Client: How does a binder grip a site that mixes greasy strand residues with charged loops and exposed backbone? The target is the YcgL domain-containing protein ENJ13_00210 from Gammaproteobacteria, and I have an 82-residue minibinder.

Target: MAVNCAVYKSERKPDYYLYLRRDAGQEDDLSSIPETLSSLLGELEFVMELELSEARKLAQADVVEVMRALHESGFYLQTPPKYETVNYIENSKL

Starting binder: SREELEEAKRIYRRKYQRLADLVQEYQRTGSERVKEQIREILREIVEHLKKNGFDVKIEVRMIMNIDGLPEDVKRDLKRMAQ

Predicted starting complex, target first:
């Protein structure tokens, strides 16, 4: 299956991108995202319109996860890539 | 495989972060040497995207929106991605 979306860039948070579901003939409704997320992202700049399917490979996200989020919530937040931390010492016991 | 895909994404994330750091350094210095390093990492990024079957058009368009990427470098990137 395929899903249509618009991709927006956050001016406040460098390299944060918002995918917003866009059905045919609909205008984007940026007020539909949670207010706390809207406050975090600030002003949004339109980047592109996309049709996503499982056949398209994204380098910074899992396309299946993006499509699921668009279907279930109407949006997906892509955060910027980060360097791996040393030795993956992510220990819940800390 | 799933493991190969995740490794390719990790490599991409490292190259993307290096690109972002170089753009910041160029904004601070105006150094032509740094701008050439930006061109080199962009060539690596595009080659990596193609080699691993990532969607070049999507990823290049996101790169084009990095604040501070020089206009002449953006033109070079379009040529690399063709």
């Amino acid at each position: 299956m395929a899903v249509n979306c618009a991709v927006y860039k956050s001016e406040r948070k460098p390299d944060y991108y918002l995918y917003l579901r866009r059905d045919a003939g609909q205008e984007d409704d940026l007020s539909s995202i949670p207010e706390t997320l809207s406050s975090l992202l600030g002003e949004l700049e339109f980047v592109m319109e996309l049709e996503l399917s499982e056949a398209r490979k994204l380098a910074q996200a899992d396309v299946v996860e993006v499509m699921r989020a668009l279907h279930e919530s109407g949006f997906y937040l892509q955060t910027p890539p980060k360097y791996e931390t040393v030795n993956y010492i992510e220990n819940s016991k800390l | 495989s799933r493991e190969e895909l995740e490794e390719a994404k990790r490599i991409y994330r490292r190259k993307y972060q290096r690109l972002a750091d170089l753009v910041q350094e160029y904004q601070r210095t105006g150094s032509e040497r740094v701008k050439e390093q930006i061109r080199e990492i962009l060539r690596e990024i595009v080659e990596h995207l193609k080699k691993n079957g990532f969607d070049v058009k999507i990823e290049v368009r996101m790169i084009m929106n990095i604040d501070g990427l020089p206009e002449d470098v953006k033109r070079d990137l379009k040529r690399m991605a063709q």

Consultant: It has to cover nonpolar surface while giving partners to the polar groups it buries. All structures and effects here come from prediction, with no binding measured.

Client: Take Arg14→Gln/Met62→Glu in the binder. Arg14 grazes target Tyr83, while Met62, in helix 3, packs on target Tyr17 and Met48.

Consultant: Predicted affinity falls sharply. Glu62 hydrogen-bonds to target Tyr19, Gln60 and Gln78 but leaves Met48. Those bonds probably cannot repay burying a charge.

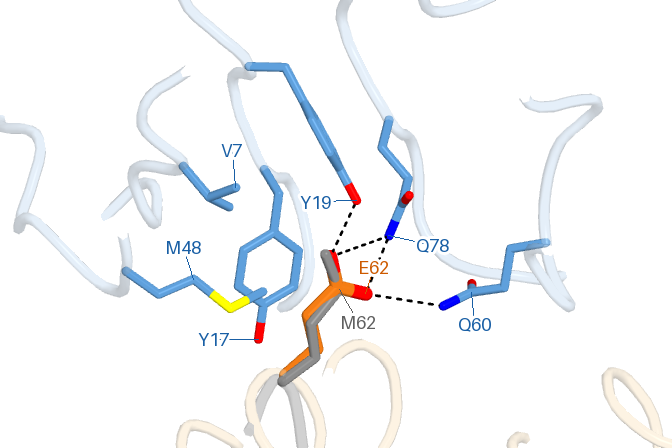
Met62→Glu near target Tyr17, Tyr19 and Met48, with the old side chain gray, the new one orange and target residues blue. Here and below, any dashes link polar atoms that lie close in one sampled model; the text counts only contacts that most of the models share.

Client: And Arg18→Tyr/Ile58→Leu/Ile66→His? Only Ile58 makes firm contact, with target Met48, Leu50, Arg56 and Leu58.

Consultant: The set is predicted to be very damaging. Leu58 in the binder keeps the nonpolar partners and loses Arg56, which hardly explains so large a drop.

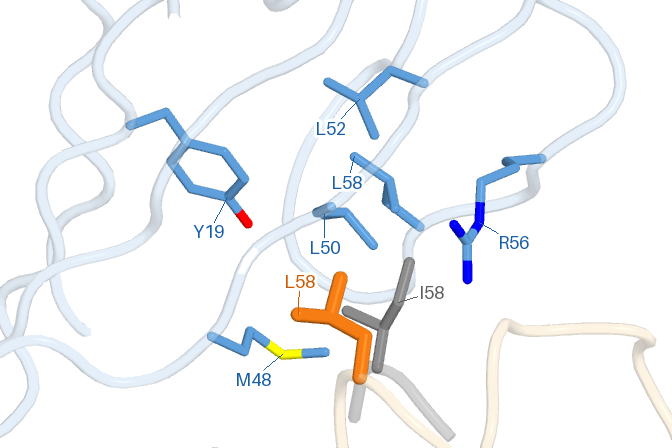
Ile58→Leu among target Met48, Leu50, Arg56 and Leu58.

Client: What about Tyr12→Leu/Lys57→Phe/Ile58→Ser? Tyr12, in helix 1, lies against target Ala59 and Gln60, and the binder's Lys57 has no lasting partner.

Consultant: Predicted binding is reduced. Leu12 loses Gln60, and Ser58 retains only Met48 and Leu50. Both smaller side chains probably cover the target less well.

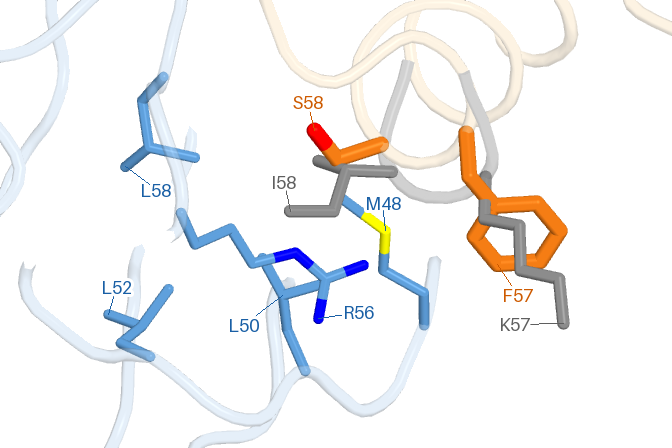
Ile58→Ser and Lys57→Phe near target Met48, Leu50 and Arg56.

Client: Ala20→Leu/Ile58→Val changes the same isoleucine, plus a helix 1 alanine clear of the target.

Consultant: Predicted affinity rises, making this the best design so far, so both mutations carry forward. Val58 sits on target Leu50 and Leu58, and Leu20 brushes target Asp15. The patch may suit a compact, β-branched hydrophobe, though either mutation could be responsible.

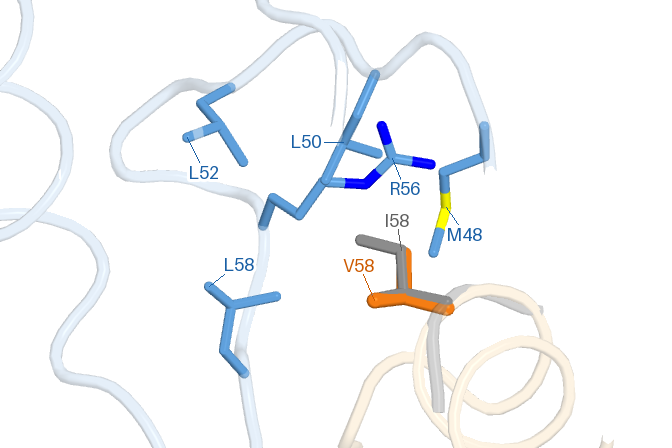
Ile58→Val beside target Met48, Leu50 and Leu58.

Client: Consider Glu7→Arg/Glu59→Gln. Glu7 is off the interface, while Glu59 packs on target Ala59 and hydrogen-bonds to its backbone.

Consultant: Predicted binding is reduced. Gln59 trades that bond for one to target Gln60. A carboxylate is probably the better acceptor for a backbone NH.

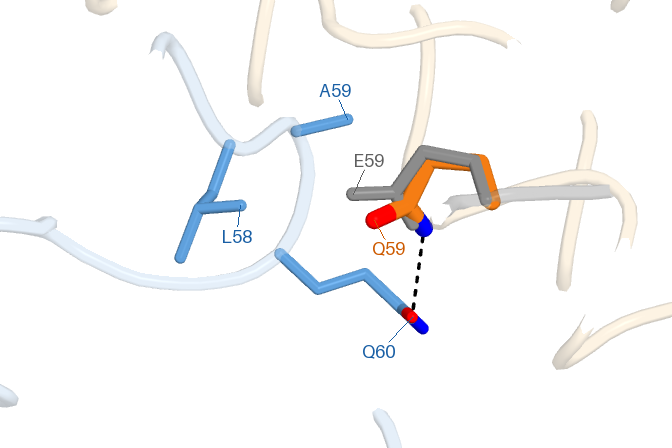
Glu59→Gln beside target Leu58, Ala59 and Gln60.

Client: Suppose Ile11→Val/Glu59→Met, changing that glutamate and an isoleucine with no stable contact.

Consultant: Predicted affinity falls steeply, and no reliable binding arrangement emerges. Methionine's inability to replace the hydrogen bond is a plausible cause.

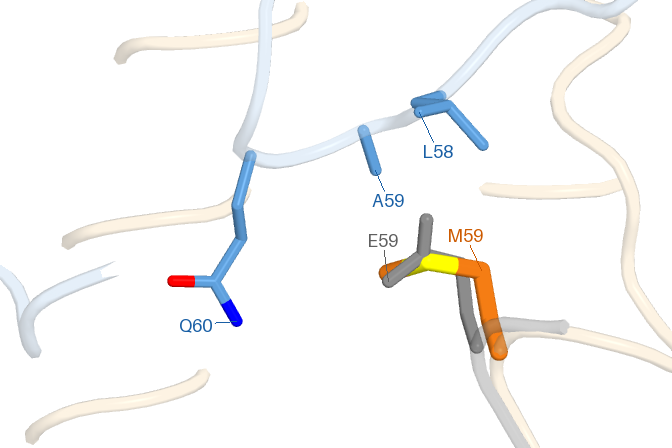
Glu59→Met, laid onto the earlier design's pose, near target Ala59 and Gln60.

Client: How about Glu7→Arg/Asn65→Gln? Asn65, in helix 3, rests on target Val47 and makes a backbone hydrogen bond with target Lys9.

Consultant: This pair is predicted to be advantageous and becomes the best design so far. The longer Gln65 keeps both contacts and reaches target Tyr17. Arg7 stays off the interface and also accompanied Gln59, so Gln65 is the likelier contributor.

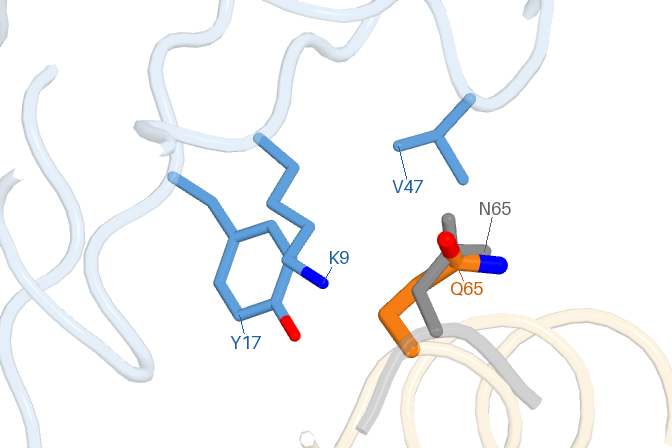
Asn65→Gln among target Lys9, Tyr17 and Val47.

Client: Then Glu59→Asn/Gln65→Asn/Pro70→Glu? It shortens the residues at target Ala59 and Tyr17 and replaces a loop proline away from the target.

Consultant: Predicted binding is greatly reduced, and the binder's placement becomes uncertain. Both asparagines may fall short of the earlier partners.

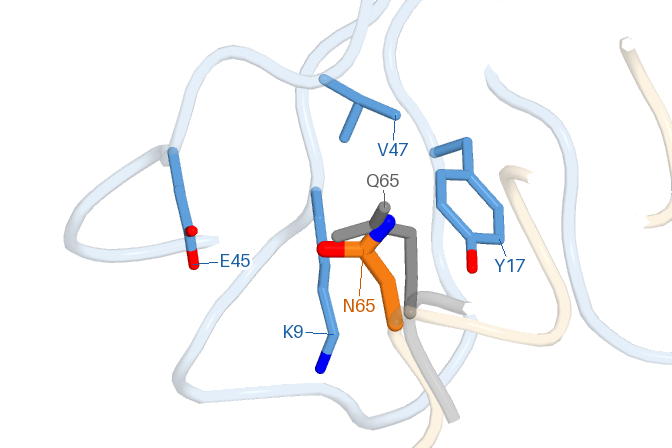
Gln65→Asn near target Lys9, Tyr17 and Val47.

Client: What of Arg14→Met/Arg61→Ala? Arg14 has no regular partner here. Arg61 packs on target Val47 and Met48 and bonds to the Val47 backbone.

Consultant: Predicted affinity falls. Ala61 touches only Met48, so the lost hold on that strand is the probable cost.

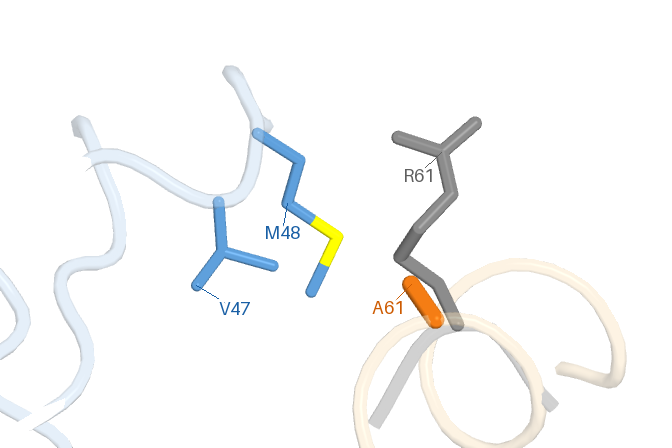
Arg61→Ala beside target Val47 and Met48.

Client: And Glu59→Ala/Gln65→Thr, at the residues holding target Ala59 and target Lys9, Tyr17 and Val47?

Consultant: They are predicted to be severely damaging. The binder shifts, and neither new residue keeps those contacts. Removing two anchors together probably lets it slip.

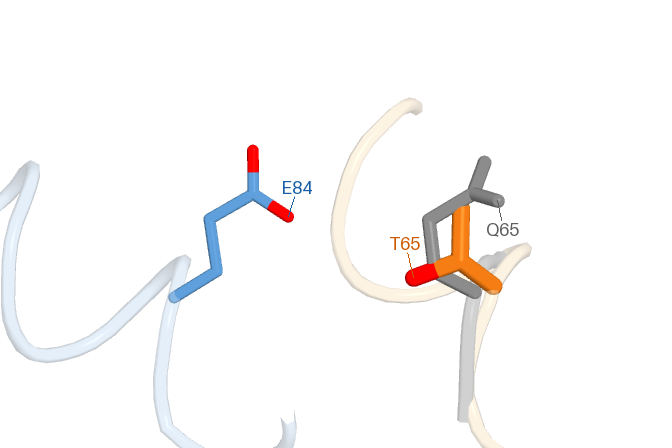
Gln65→Thr, with the old binder laid onto the new pose, near target Glu84.

Client: In helix 1, take Lys9→Gln/Gln17→Ala/Asp21→Met. The binder's Lys9 packs on target Ala59 and bonds to the Ala61 backbone. Gln17 skims target Pro81 and Tyr83, and Asp21 skims Tyr83.

Consultant: Predicted binding is improved, and all three enter the best design so far. Gln9 adds a bond to the target's Leu58 backbone, Ala17 packs on Pro81 and Tyr83, and Met21 on Tyr83. Nonpolar cover plausibly suits those rings, but the credit cannot be divided.

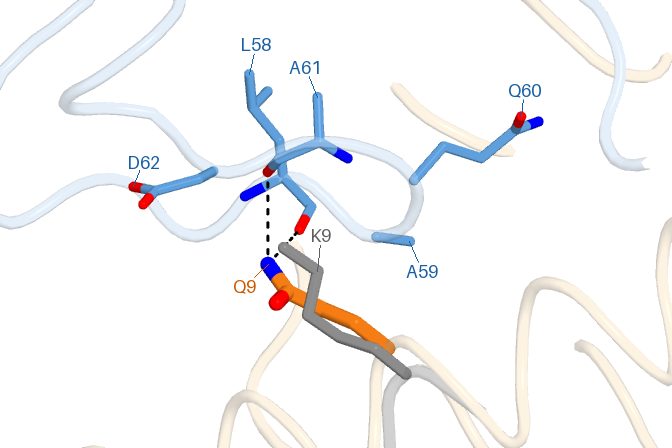
Lys9→Gln along target Leu58, Ala59 and Ala61.

Client: What does Gln9→Lys/Gln65→Asn/Asp67→Leu do? It undoes two mutations and replaces a loop aspartate that forms a salt bridge with target Lys9.

Consultant: Predicted affinity falls a long way. The salt bridge goes, along with position 9's bond to target Leu58 and position 65's contact with target Tyr17. Leaving the target's lysine without a countercharge may be especially costly.

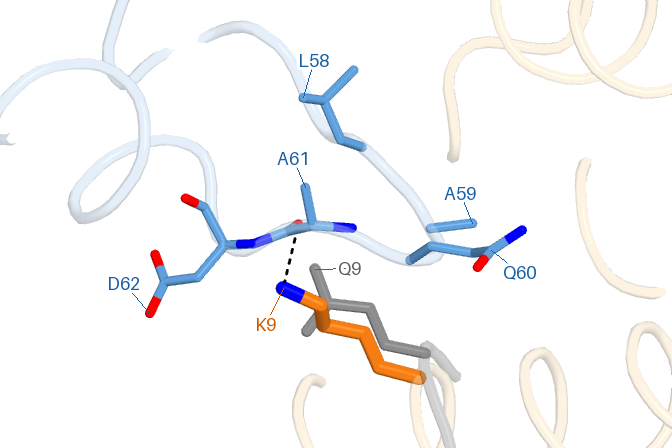
Gln9→Lys along target Leu58, Ala59 and Ala61.

Client: And Arg14→Lys/Asn52→Thr/Glu59→Pro? Arg14 just reaches target Glu84, Asn52 grazes target Lys57, and Glu59 holds the target's Ala59 backbone.

Consultant: Predicted binding is much reduced. Pro59 loses that bond and may distort helix 3, making it the main suspect.

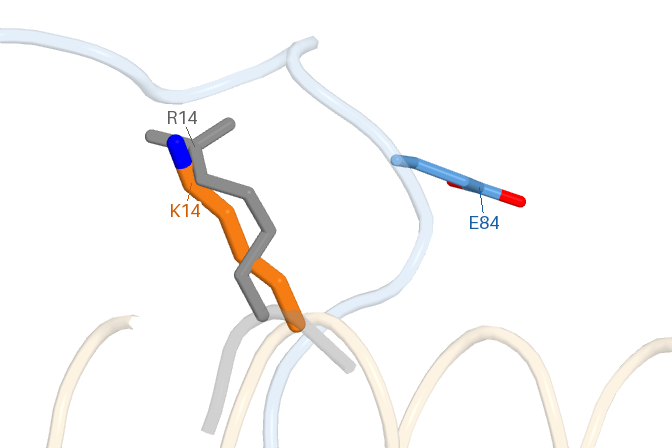
Arg14→Lys near target Glu84.

Client: Consider Gln9→Arg/Phe54→Tyr/Gln65→Val. Gln9 bonds to target backbone, Gln65 touches target Lys9, Tyr17 and Val47, and loop residue Phe54 covers target Lys57, Leu58 and Ala59.

Consultant: These are predicted to be tolerated, with no clear gain, so they are not kept. Tyr54 and Val65 pack on the same partners, while Arg9 lies on target Ala59, Ala61 and Asp62. Packing may make up for the lost hydrogen bonds.

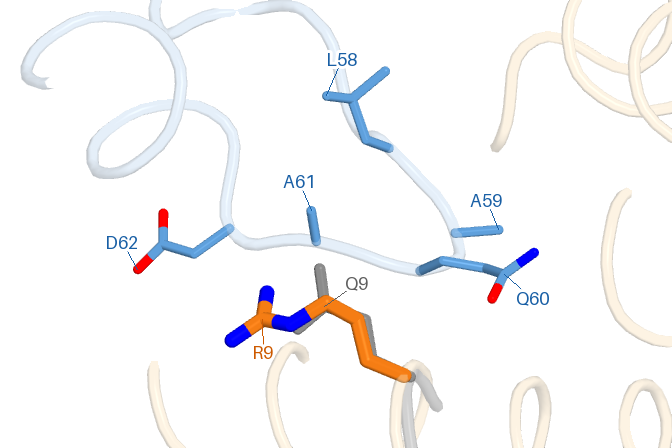
Gln9→Arg beside target Ala59, Ala61 and Asp62.

Client: How does Arg13→Ile/Tyr16→Asp/Asp67→Asn fare? Arg13 and Tyr16 pack on target Gln60 and Pro81, bonding to the Gln60 backbone and target Asp15 respectively. Asp67 pairs with target Lys9.

Consultant: Predicted affinity falls heavily. Both of those hydrogen bonds vanish, though Asp16 finds Gln60, and Asn67 offers Lys9 only a neutral bond. Asp16 may also be repelled by Asp15.

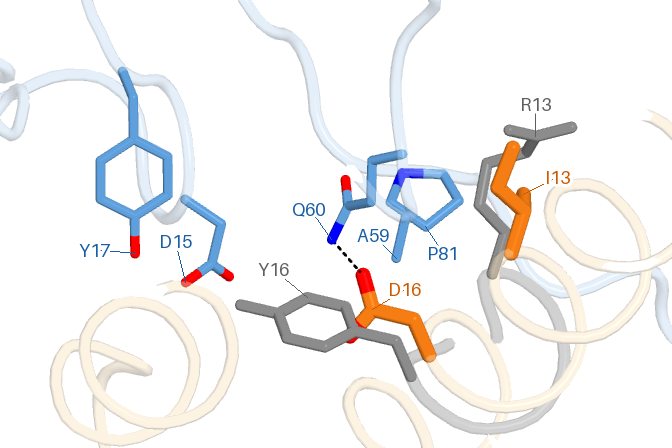
Tyr16→Asp and Arg13→Ile near target Asp15, Gln60 and Pro81.

Client: What about Leu20→Met/Phe54→Arg/Asp67→Glu? These residues meet target Asp15, Lys57 through Ala59, and Lys9, respectively.

Consultant: The combination is predicted to be highly damaging, and the binder moves. Met20 only grazes Asp15, Arg54 loses target Leu58, and Glu67 forms no salt bridge. Arginine probably sits badly beside Lys57, and charge alone may not suffice at 67.

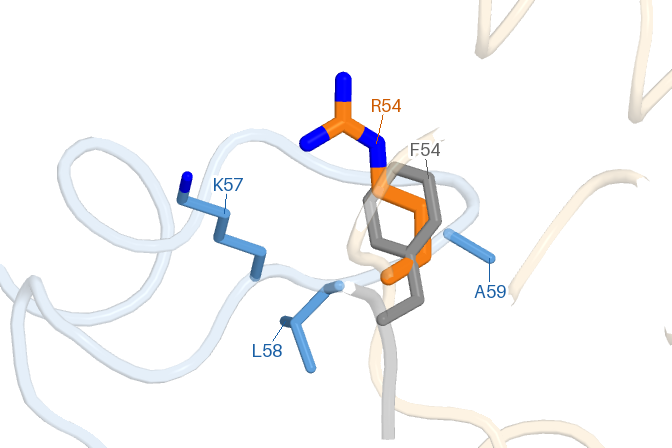
Phe54→Arg against target Lys57, Leu58 and Ala59.

Client: Take Arg14→Lys/Met62→Phe. Arg14 brushes target Glu84, and Met62 packs on target Val7, Tyr17 and Met48.

Consultant: Predicted binding is essentially unchanged, so the best design so far stands. Lys14 makes no stable contact, and Phe62 keeps all three partners. Given the glutamate design, nonpolar character seems to matter more here than exact shape.

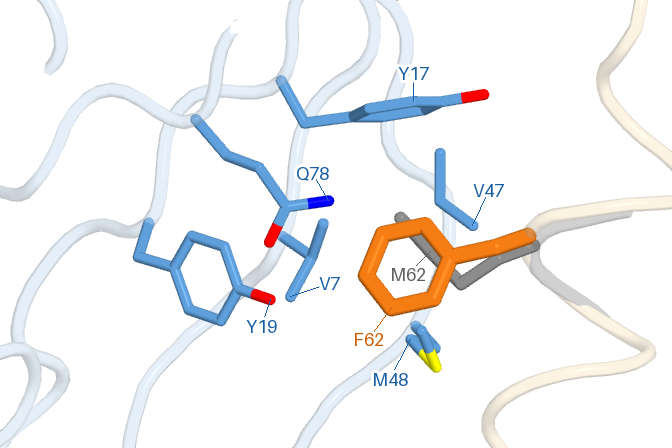
Met62→Phe among target Val7, Tyr17 and Met48.

Client: And Leu20→Ser/Gln65→Glu? Leu20 packs on target Asp15, and Gln65 on target Tyr17 and Val47.

Consultant: Predicted binding is reduced. Ser20 scarcely reaches Asp15. Glu65 gains a salt bridge with target Lys9 but loses Tyr17 and approaches target Glu45, where repulsion may offset the gain.

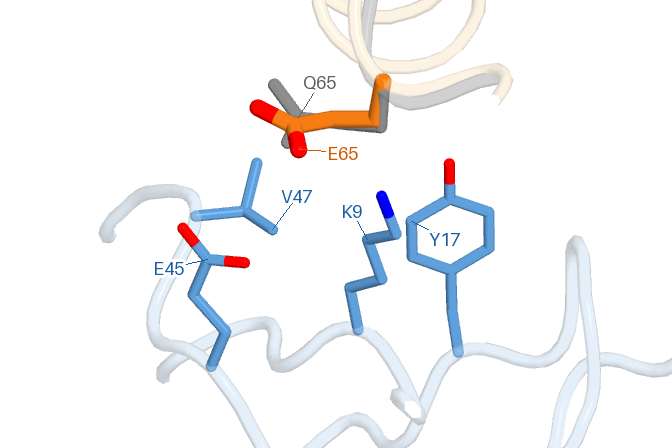
Gln65→Glu near target Lys9, Tyr17, Glu45 and Val47.

Client: Which design comes out best overall?

Consultant: The one with Glu7→Arg/Lys9→Gln/Gln17→Ala/Ala20→Leu/Asp21→Met/Ile58→Val/Asn65→Gln. Its predicted binding is far better than at the start, with a confidently modelled interface.

Final binder: SREELERAQRIYRRKYARLLMLVQEYQRTGSERVKEQIREILREIVEHLKKNGFDVKVEVRMIMQIDGLPEDVKRDLKRMAQ

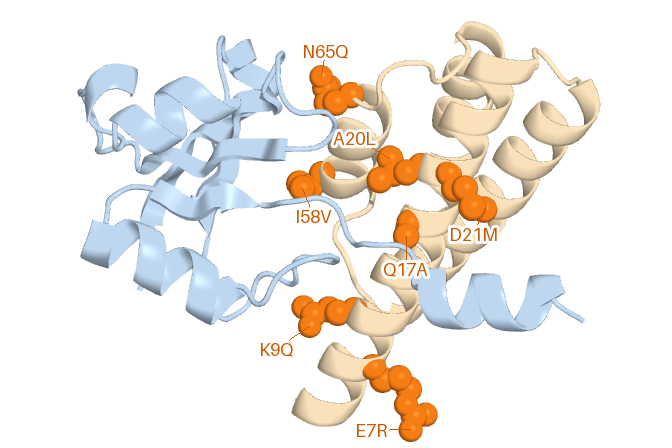
The final complex, with the target pale blue, the binder pale orange and side chains that differ from the start as orange spheres.

Client: So what does this target want from a binder?

Consultant: On the strands, the predictions favor valine at binder position 58 against target Met48 and Leu50, and methionine or phenylalanine at 62 against target Val7, Tyr17 and Met48. They also favor Arg61 at the target's Val47 backbone and an uncharged residue at 65 that reaches target Tyr17.

On the loops, they favor binder Glu59 at the target's Ala59 backbone, an aromatic ring at 54, and Gln9, Tyr12, Arg13 and Tyr16 along the neighboring surface. Binder Leu20 meets target Asp15, Ala17 and Met21 cover target Tyr83, and Asp67 pairs with target Lys9.

They argue against replacing Glu59 or Asp67, putting acids at 16, 62 or 65, and placing a positive charge at 54. Because these mutations came in groups, each preference remains an inference.